User: How can a binder cover greasy side chains while also satisfying the charged and polar groups around them? That is the problem posed by this site on a MarR family winged helix-turn-helix transcriptional regulator from Sphingomonadaceae. The binder is a nanobody, numbered sequentially.

Target: MPSHGVSSSEERAERLFTTDEAGFFFGSLAAARDRFGHVTRAIAREHALGPRGPWIVGLLGRRPISPNELALFFDIGRSLVTSELGQLQDAGLIHYEKSAQDGRRVELSLTPLGQQVRERLSRDLAALLEKRLGGYSKAEVMAAANILRDFAAGHQSGEADM

Starting nanobody: QVQLQESGGGLVQAGGSLRLSCAKSGRTEVLLNMGWFRQAPGKEREFVAAIEFLDDYPNYADSVKGRFTILRDKGMNTAYLQMNSLEPEDTAVYYCAANTRLSSKPESYQFWGQGTQVTVSS

Co-folded model of the target and the binder:
């Protein structure tokens, strides 16, 4: 490699990634987001939800999640989380009840309508994955998903979870 | 019908402390938020503090942060407002409020107590 004539992007070749490679990575991520965002926006519009409502429904269908955990997951303020939860409640998609295990605690859960919305979201996203990435192995797709999760968490998910 | 009853109001000298209590009675509905609003003469009612029951998360108005502490009992039926370092500007009628809504915005509060007077003298 000649030491002269190195452009500013090639001058950073001592780094793990060039500026062109970084641009490709983030351009690809932005384009991918555009390909699935319509699924969640359609559900949000149909039920008068905030932009994270469909994802909150998906998360609640898998495990109990607190408002503070949702704030961390979406990297947003707690007041936005409680506003989104209120919209879900108003739409009849979630409700709360005293914990069967601890009567001083309250737990969120999906209503029957909320469960139907979660199942629709799951079907539509699974169909989209197969349509767009069906030519890849499951291991390849899951590896990419794990990389994106680590990127979102700041590459520290291997030490301790939040 | 959910009913809220305040207690603990009164007269206190500036720099003093008071502890307000709000007890829920009536229907068996599970509350999600309990809190306090206040209204001074000639002013609009303003938010003071609330506790969100899902994870015991307290919220405070900027004017009372560091001086007031909100707590609840283990059974989700009583909230307490410990008011320290009281100033004459804290003089108001304090209203307990609660809701069964996941939203904690001031307009989401559904149930209101009758109010208790807090007067802070110089």
């Amino acid at each position: 490699m000649p030491s002269h004539g190195v452009s500013s992007s090639e001058e950073r070749a001592e780094r793990l990634f060039t500026t062109d490679e970084a641009g490709f990575f983030f351009g690809s991520l932005a384009a991918a987001r555009d390909r699935f965002g319509h699924v969640t926006r359609a559900i949000a519009r149909e039920h008068a939800l905030g932009p994270r409502g469909p994802w909150i429904v998906g998360l609640l269908g898998r495990r109990p999640i607190s408002p503070n955990e949702l704030a961390l997951f979406f990297d947003i303020g707690r007041s936005l989380v409680t506003s989104e939860l209120g919209q879900l409640q108003d739409a009849g998609l979630i409700h709360y009840e005293k914990s069967a295990q601890d009567g001083r605690r309250v737990e969120l859960s999906l209503t029957p309508l909320g469960q139907q919305v979660r199942e629709r979201l799951s079907r539509d996203l699974a169909a989209l994955l197969e349509k767009r990435l069906g030519g890849y192995s499951k291991a390849e797709v899951m590896a990419a998903a794990n990389i994106l999760r680590d990127f979102a968490a700041g590459h520290q998910s291997g030490e301790a979870d939040m | 019908q959910v009913q809220l009853q305040e207690s603990g109001g009164g007269l206190v000298q500036a720099g003093g402390s008071l502890r307000l209590s709000c007890a829920k009675s009536g229907r068996t509905e599970v509350l999600l938020n309990m809190g306090w609003f206040r209204q001074a003469p000639g002013k609009e009612r303003e938010f003071v503090a609330a506790i969100e029951f899902l994870d015991d998360y307290p919220n405070y108005a900027d004017s009372v942060k560091g001086r007031f502490t909100i707590l609840r009992d283990k059974g989700m039926n009583t909230a307490y407002l410990q008011m320290n370092s009281l100033e004459p500007e804290d003089t108001a009628v304090y209203y307990c409020a609660a809701n069964t809504r996941l939203s904690s915005k001031p307009e989401s509060y559904q149930f209101w107590g009758q109010g208790t007077q807090v007067t802070v003298s110089s």

Model: The target presents hydrophobic Pro67, Leu85, Ile94, Tyr96, Val106 and Leu108 alongside Arg78, Gln89, Asp90 and a loop bearing Arg104 and Arg105. All structures and binding changes here are computed, not measured. Each step makes replacements in the best design so far, the parent, and is compared with it.

User: Is Thr100Ile/Ser103Gln in the binder's CDR3 bad news for binding?

Model: Yes, very bad news, as predicted. The parent's Thr100 makes a backbone hydrogen bond with target Gln89, while Ser103 grazes target Thr82 and Gly86. Both replacements add bulk, which may crowd the loop, but the variant has no reliable placement to inspect.

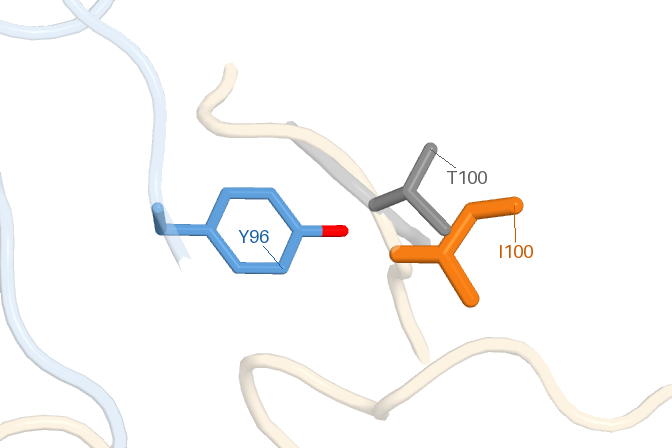
Thr100Ile near target Tyr96, with the old side chain gray, the new one orange and the target blue. In every panel, a dashed line is a polar contact in that particular model; the text counts only contacts that most of the models share.

User: Any binding benefit from Val30Ile/Leu32Val in CDR1?

Model: None. It's a large predicted liability. The parent's Val30 and Leu32 rest against target Tyr96, with Val30 also reaching target Lys98. The variant's position is uncertain. Since both replacements stay hydrophobic, shape may matter here.

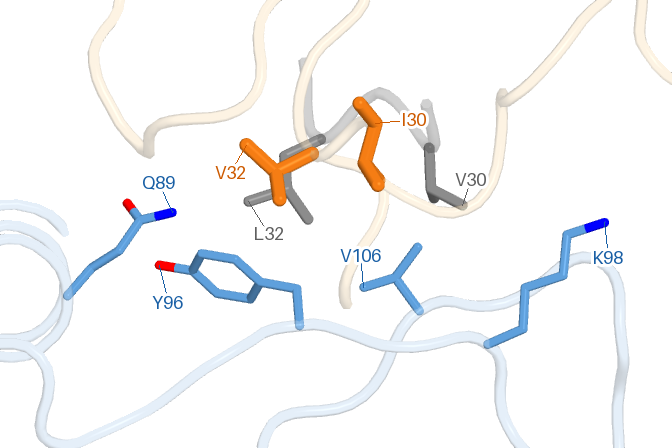
Val30Ile/Leu32Val with target Gln89, Tyr96, Lys98 and Val106.

User: Does Asp56Tyr/Ser103Ala make this binder stickier?

Model: No, much less sticky in the prediction. Asp56, in CDR2, only brushes target Arg104, and Ser103 is similarly peripheral. Removing a negative charge beside a basic loop could hurt, but without a dependable complex the cause stays open.

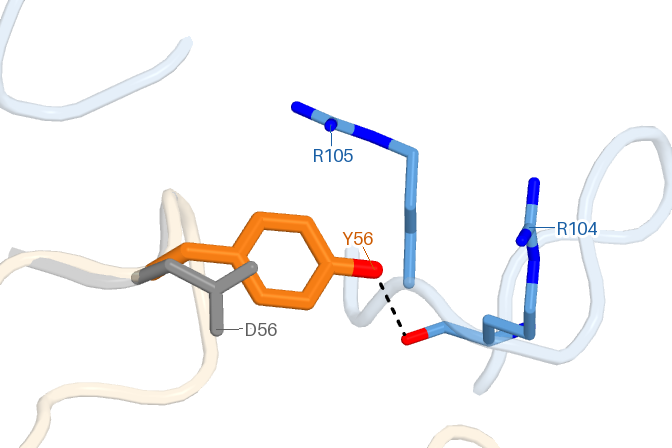
Asp56Tyr beside target Arg104 and Arg105.

User: Is Leu54Phe/Thr100Val a gain or a loss for binding?

Model: Seemingly a loss, by prediction. In CDR2, Phe54 covers target Pro67, Val106 and Leu108 just as leucine does, so the ring finds no new partner. Val100 lacks threonine's hydroxyl, and its backbone bonds with target Tyr96 instead of Gln89. Either replacement could be responsible.

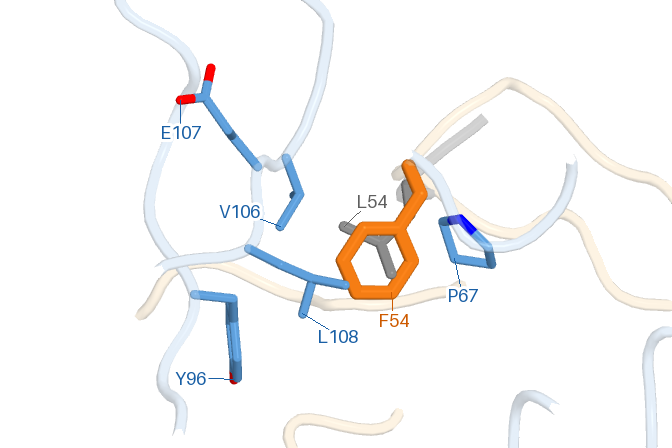
Leu54Phe with target Pro67, Tyr96, Val106, Glu107 and Leu108.

User: Does Tyr57Lys/Thr100Arg make the binder stick better?

Model: No, predicted binding is far worse, with no convincing arrangement. The parent's Tyr57, in CDR2, lies against target Arg78. Lysine would trade that ring for a repelling charge, while arginine would need much more room than Thr100.

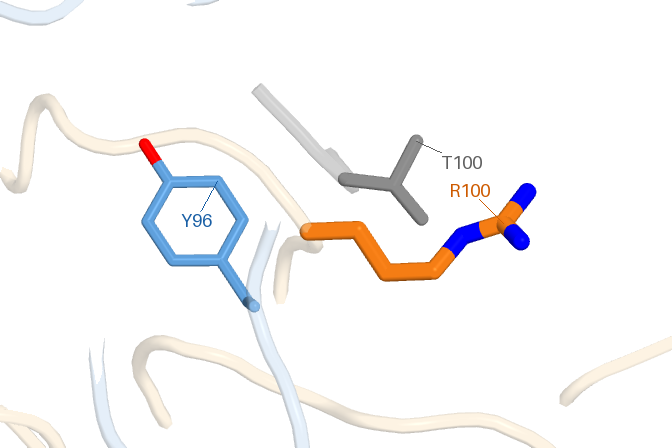
Thr100Arg near target Tyr96.

User: Explain whether Leu54Gln/Ser103Gly gains or loses affinity.

Model: It loses a great deal of predicted affinity and cannot be placed reliably. Glutamine would put a polar amide on the hydrophobic patch that Leu54 covers, and glycine may loosen CDR3.

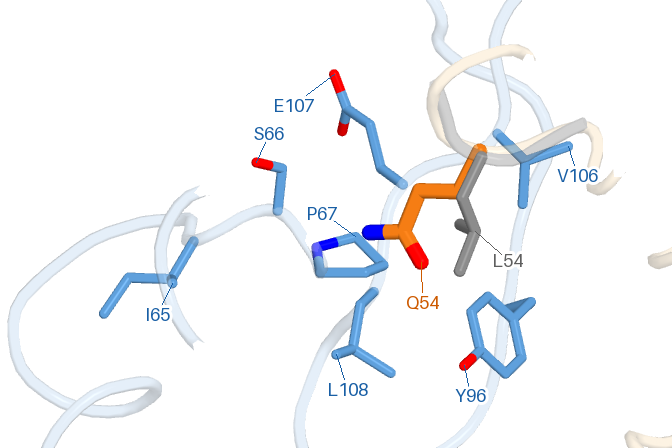
Leu54Gln among target residues including Pro67, Val106 and Leu108.

User: Is Val30Tyr/Leu31Asp bad news for binding?

Model: Yes, a severe predicted setback, with the binder's position unresolved. Tyrosine may be too large for Val30's place against target Tyr96 and Lys98. Aspartate would bring a charge where Leu31 skims hydrophobic target Val106.

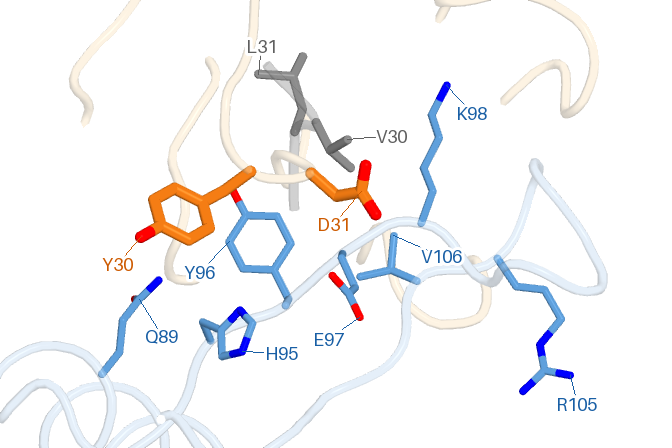
Val30Tyr/Leu31Asp laid onto the parent's pose, near target Tyr96, Lys98 and Val106.

User: Any binding benefit from Leu32Asn/Asp55Ile?

Model: None. It's a major predicted liability, and no trustworthy complex emerges. Asparagine offers target Tyr96 less hydrophobic surface than Leu32 does. Isoleucine, in CDR2, cannot reproduce Asp55's salt bridge with target Arg78. The starting design is still the parent.

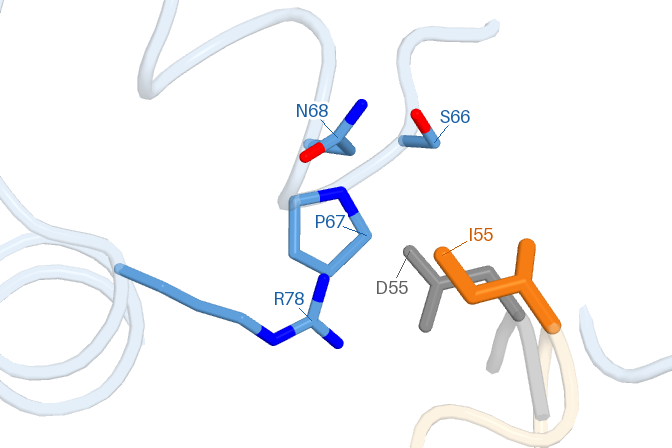
Asp55Ile laid onto the parent's pose, with target Ser66, Pro67, Asn68 and Arg78.

User: Does Glu52Asn/Leu102His make this binder stickier?

Model: Yes, it is predicted to be stickier, and it becomes the parent. Locally, both replacements give something up. Asn52, in CDR2, loses glutamate's salt bridge and only grazes target Arg78. His102, in CDR3, keeps contact with target Leu85 and a backbone hydrogen bond with Gln89, but leaves target Ile94 and Leu108.

Elsewhere, binder Phe53 gains a backbone-to-backbone hydrogen bond with target Val106, and binder Asp56 a salt bridge with target Arg105. Framework Arg72 now sits near the like charge of target Arg105 instead of Arg104. A better seating of CDR2 may explain the gain, though neither replacement can be credited alone.

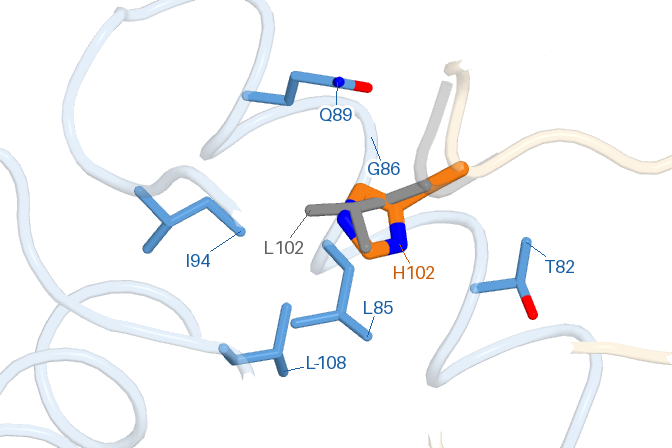
Leu102His with target Thr82, Leu85, Gly86, Gln89, Ile94 and Leu108.

User: Is Leu54Ile/Asp55Trp a gain or a loss?

Model: Seemingly a heavy predicted loss, with no settled binding position. In this parent, Leu54 touches target Pro67, Val106, Glu107 and Leu108, while Asp55 pairs with target Arg78 and bonds to the backbone of target Asn68. Isoleucine changes the branching, and tryptophan substitutes bulk for that well-connected carboxylate.

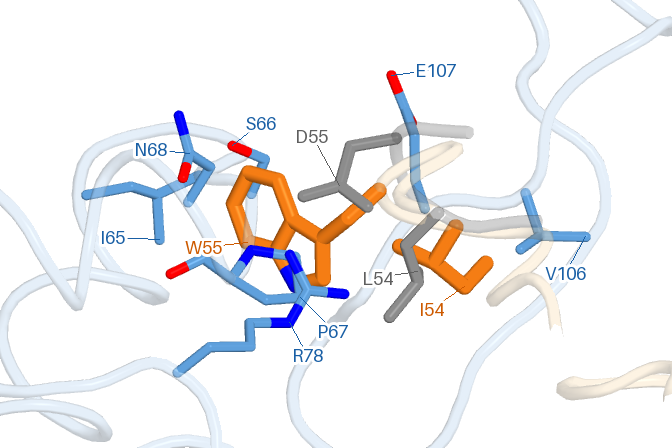
Leu54Ile/Asp55Trp laid onto the parent's pose, near target Pro67, Asn68, Arg78 and Val106.

User: Does Leu31Tyr/Ser104Tyr make the binder stick better?

Model: Yes, it improves predicted binding, and both replacements carry forward. Their own contacts don't explain why: Tyr31, like leucine, just skims target Tyr96 and Val106, and binder position 104, in CDR3, has no consistent partner before or after. However, binder Leu32 gains a backbone hydrogen bond with target Tyr96, Thr100 now leans on that same residue, and His102 reaches target Gly86. The tyrosines may act indirectly by shaping the loops.

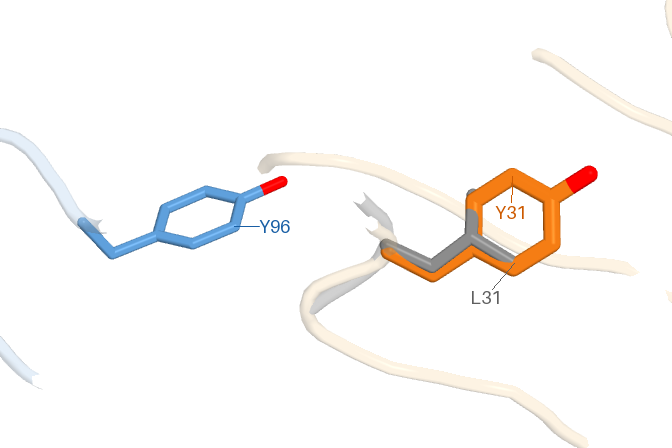
Leu31Tyr near target Tyr96.

User: Explain whether Tyr31Ile/Thr100Arg gains or loses affinity.

Model: Predicted affinity falls sharply, and the placement becomes unreliable. Isoleucine removes the ring at 31, and arginine may not fit where Thr100 meets target Gln89 and Tyr96. Both variants carrying Arg100 fare badly, though each has another replacement.

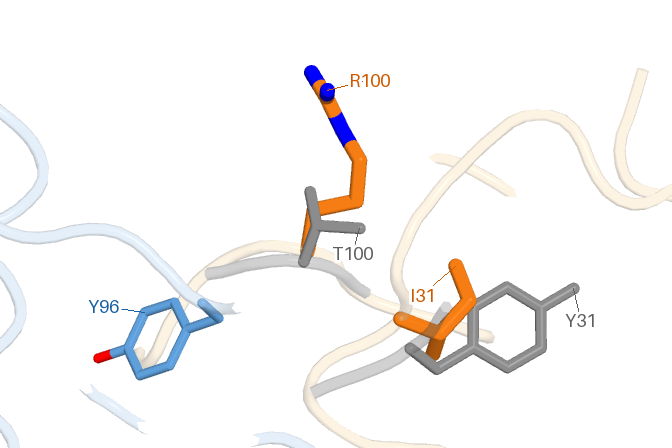
Tyr31Ile/Thr100Arg near target Tyr96.

User: Is Tyr31Gly/His102Tyr bad news for binding?

Model: Yes, the predicted damage is large. Gly31 stays marginal to the interface. Tyr102 keeps target Leu85 and the backbone bond with Gln89, but loses histidine's close fit against target Gly86 and Gln89. Binder Leu32 loses its bond with target Tyr96, Asp55 leaves target Ser66, and Arg72 approaches positively charged target Arg104, suggesting a wider shift.

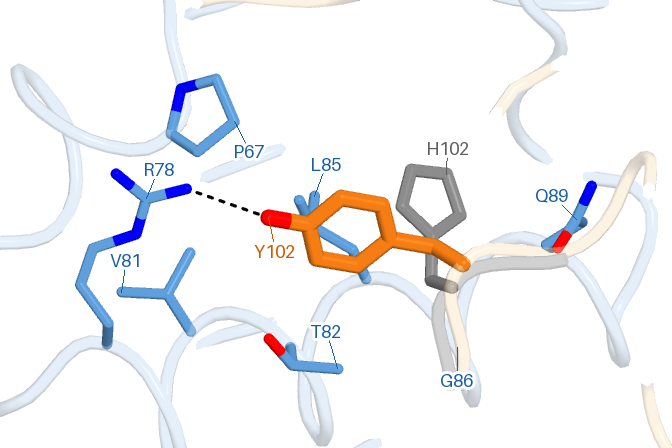
His102Tyr among target residues including Thr82, Leu85, Gly86 and Gln89.

User: Any binding benefit from Tyr57Thr/His102Leu?

Model: None. It's a large predicted liability despite some new contacts. Thr57 still touches target Arg78 and adds a hydrogen bond to it. Leu102 regains target Ile94 and Leu108 but loses Gly86, while binder Asp55 gains a bond with target Asn68 and leaves Pro67. The contacts don't account for so large a drop; either lost ring may matter.

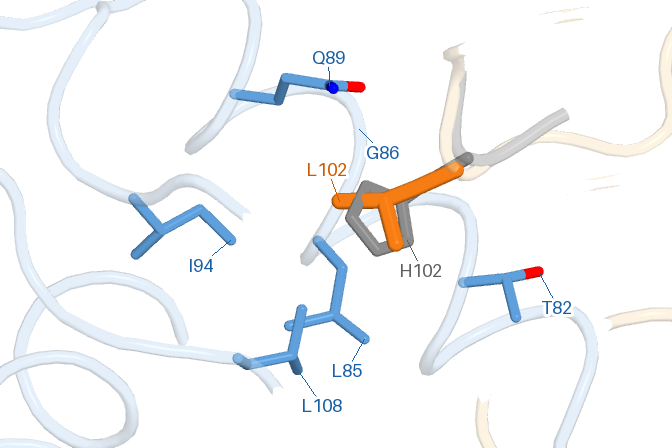
His102Leu with target Leu85, Gly86, Gln89, Ile94 and Leu108.

User: Does Leu54Gln/His102Val make this binder stickier?

Model: No, far less sticky, as modelled. Gln54 stays on the hydrophobic patch and adds hydrogen bonds involving target Ile65 and Arg105, which may not repay burying an amide. Val102 touches target Thr82 and Leu85, keeping its backbone bond but losing the fit against Gly86 and Gln89. Binder Leu32 again loses its bond with target Tyr96.

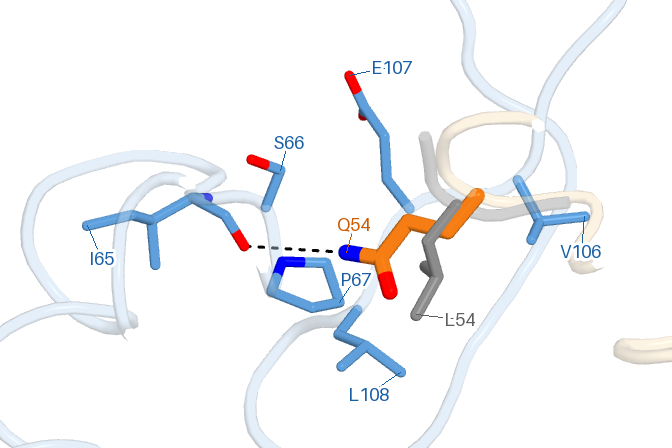
Leu54Gln with target Ile65, Ser66, Pro67, Val106, Glu107 and Leu108.

User: Is Tyr31Leu/His102Leu a gain or a loss?

Model: Seemingly a large loss in predicted binding. Leu31 skims the same residues as tyrosine, and Leu102 keeps target Leu85 and Gln89 but not Gly86. Binder Leu32 loses its bond with target Tyr96, and framework Met76 leaves target Val106. Asn52 and Tyr104 remain, so they appear insufficient by themselves to sustain the gains.

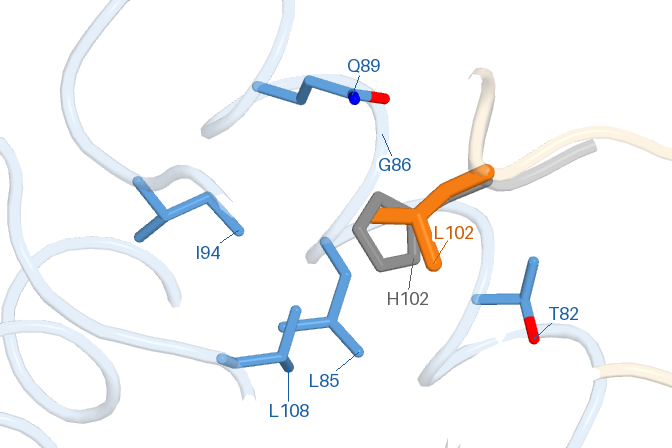
His102Leu with target Thr82, Leu85, Gly86, Gln89, Ile94 and Leu108.

User: Which design is best overall, and what does this target want?

Model: The best carries Leu31Tyr/Glu52Asn/Leu102His/Ser104Tyr. It is predicted to bind far better than the start, with a confidently modelled interface.

Final nanobody: QVQLQESGGGLVQAGGSLRLSCAKSGRTEVYLNMGWFRQAPGKEREFVAAINFLDDYPNYADSVKGRFTILRDKGMNTAYLQMNSLEPEDTAVYYCAANTRHSYKPESYQFWGQGTQVTVSS

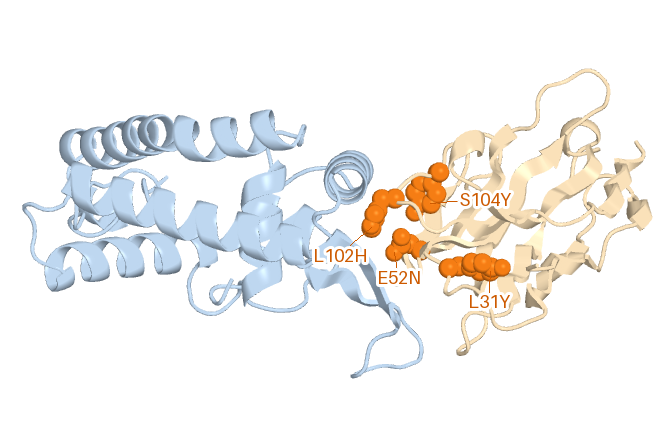
The final complex, with the target pale blue, the binder pale orange and side chains that differ from the start as orange spheres.

The predictions favor a CDR2 with hydrophobic leucine at 54 against target Pro67, Val106 and Leu108, acidic residues at 55 and 56 for target Arg78 and Arg105, and aromatic Tyr57 against Arg78. Binder Phe53 adds backbone pairing with target Val106, while framework Arg72, Lys74 and Met76 meet the target's basic loop.

Around target Tyr96, they favor the binder's aliphatic Val30 and Leu32 and compact Thr100. Against the helix bearing target Leu85, Gly86, Gln89 and Asp90, they favor histidine at 102, with Arg101 supplying a salt bridge to Asp90. Asn52, Tyr31 and Tyr104 belong to the favored combination despite little direct contact.

The predictions disfavor polar or reshaped side chains at 54, removing the acids at 55 and 56, arginine at 100, and replacing Ser103 or His102. Because every step pairs two replacements, these preferences are inferences, and an extra contact alone does not promise stronger predicted binding.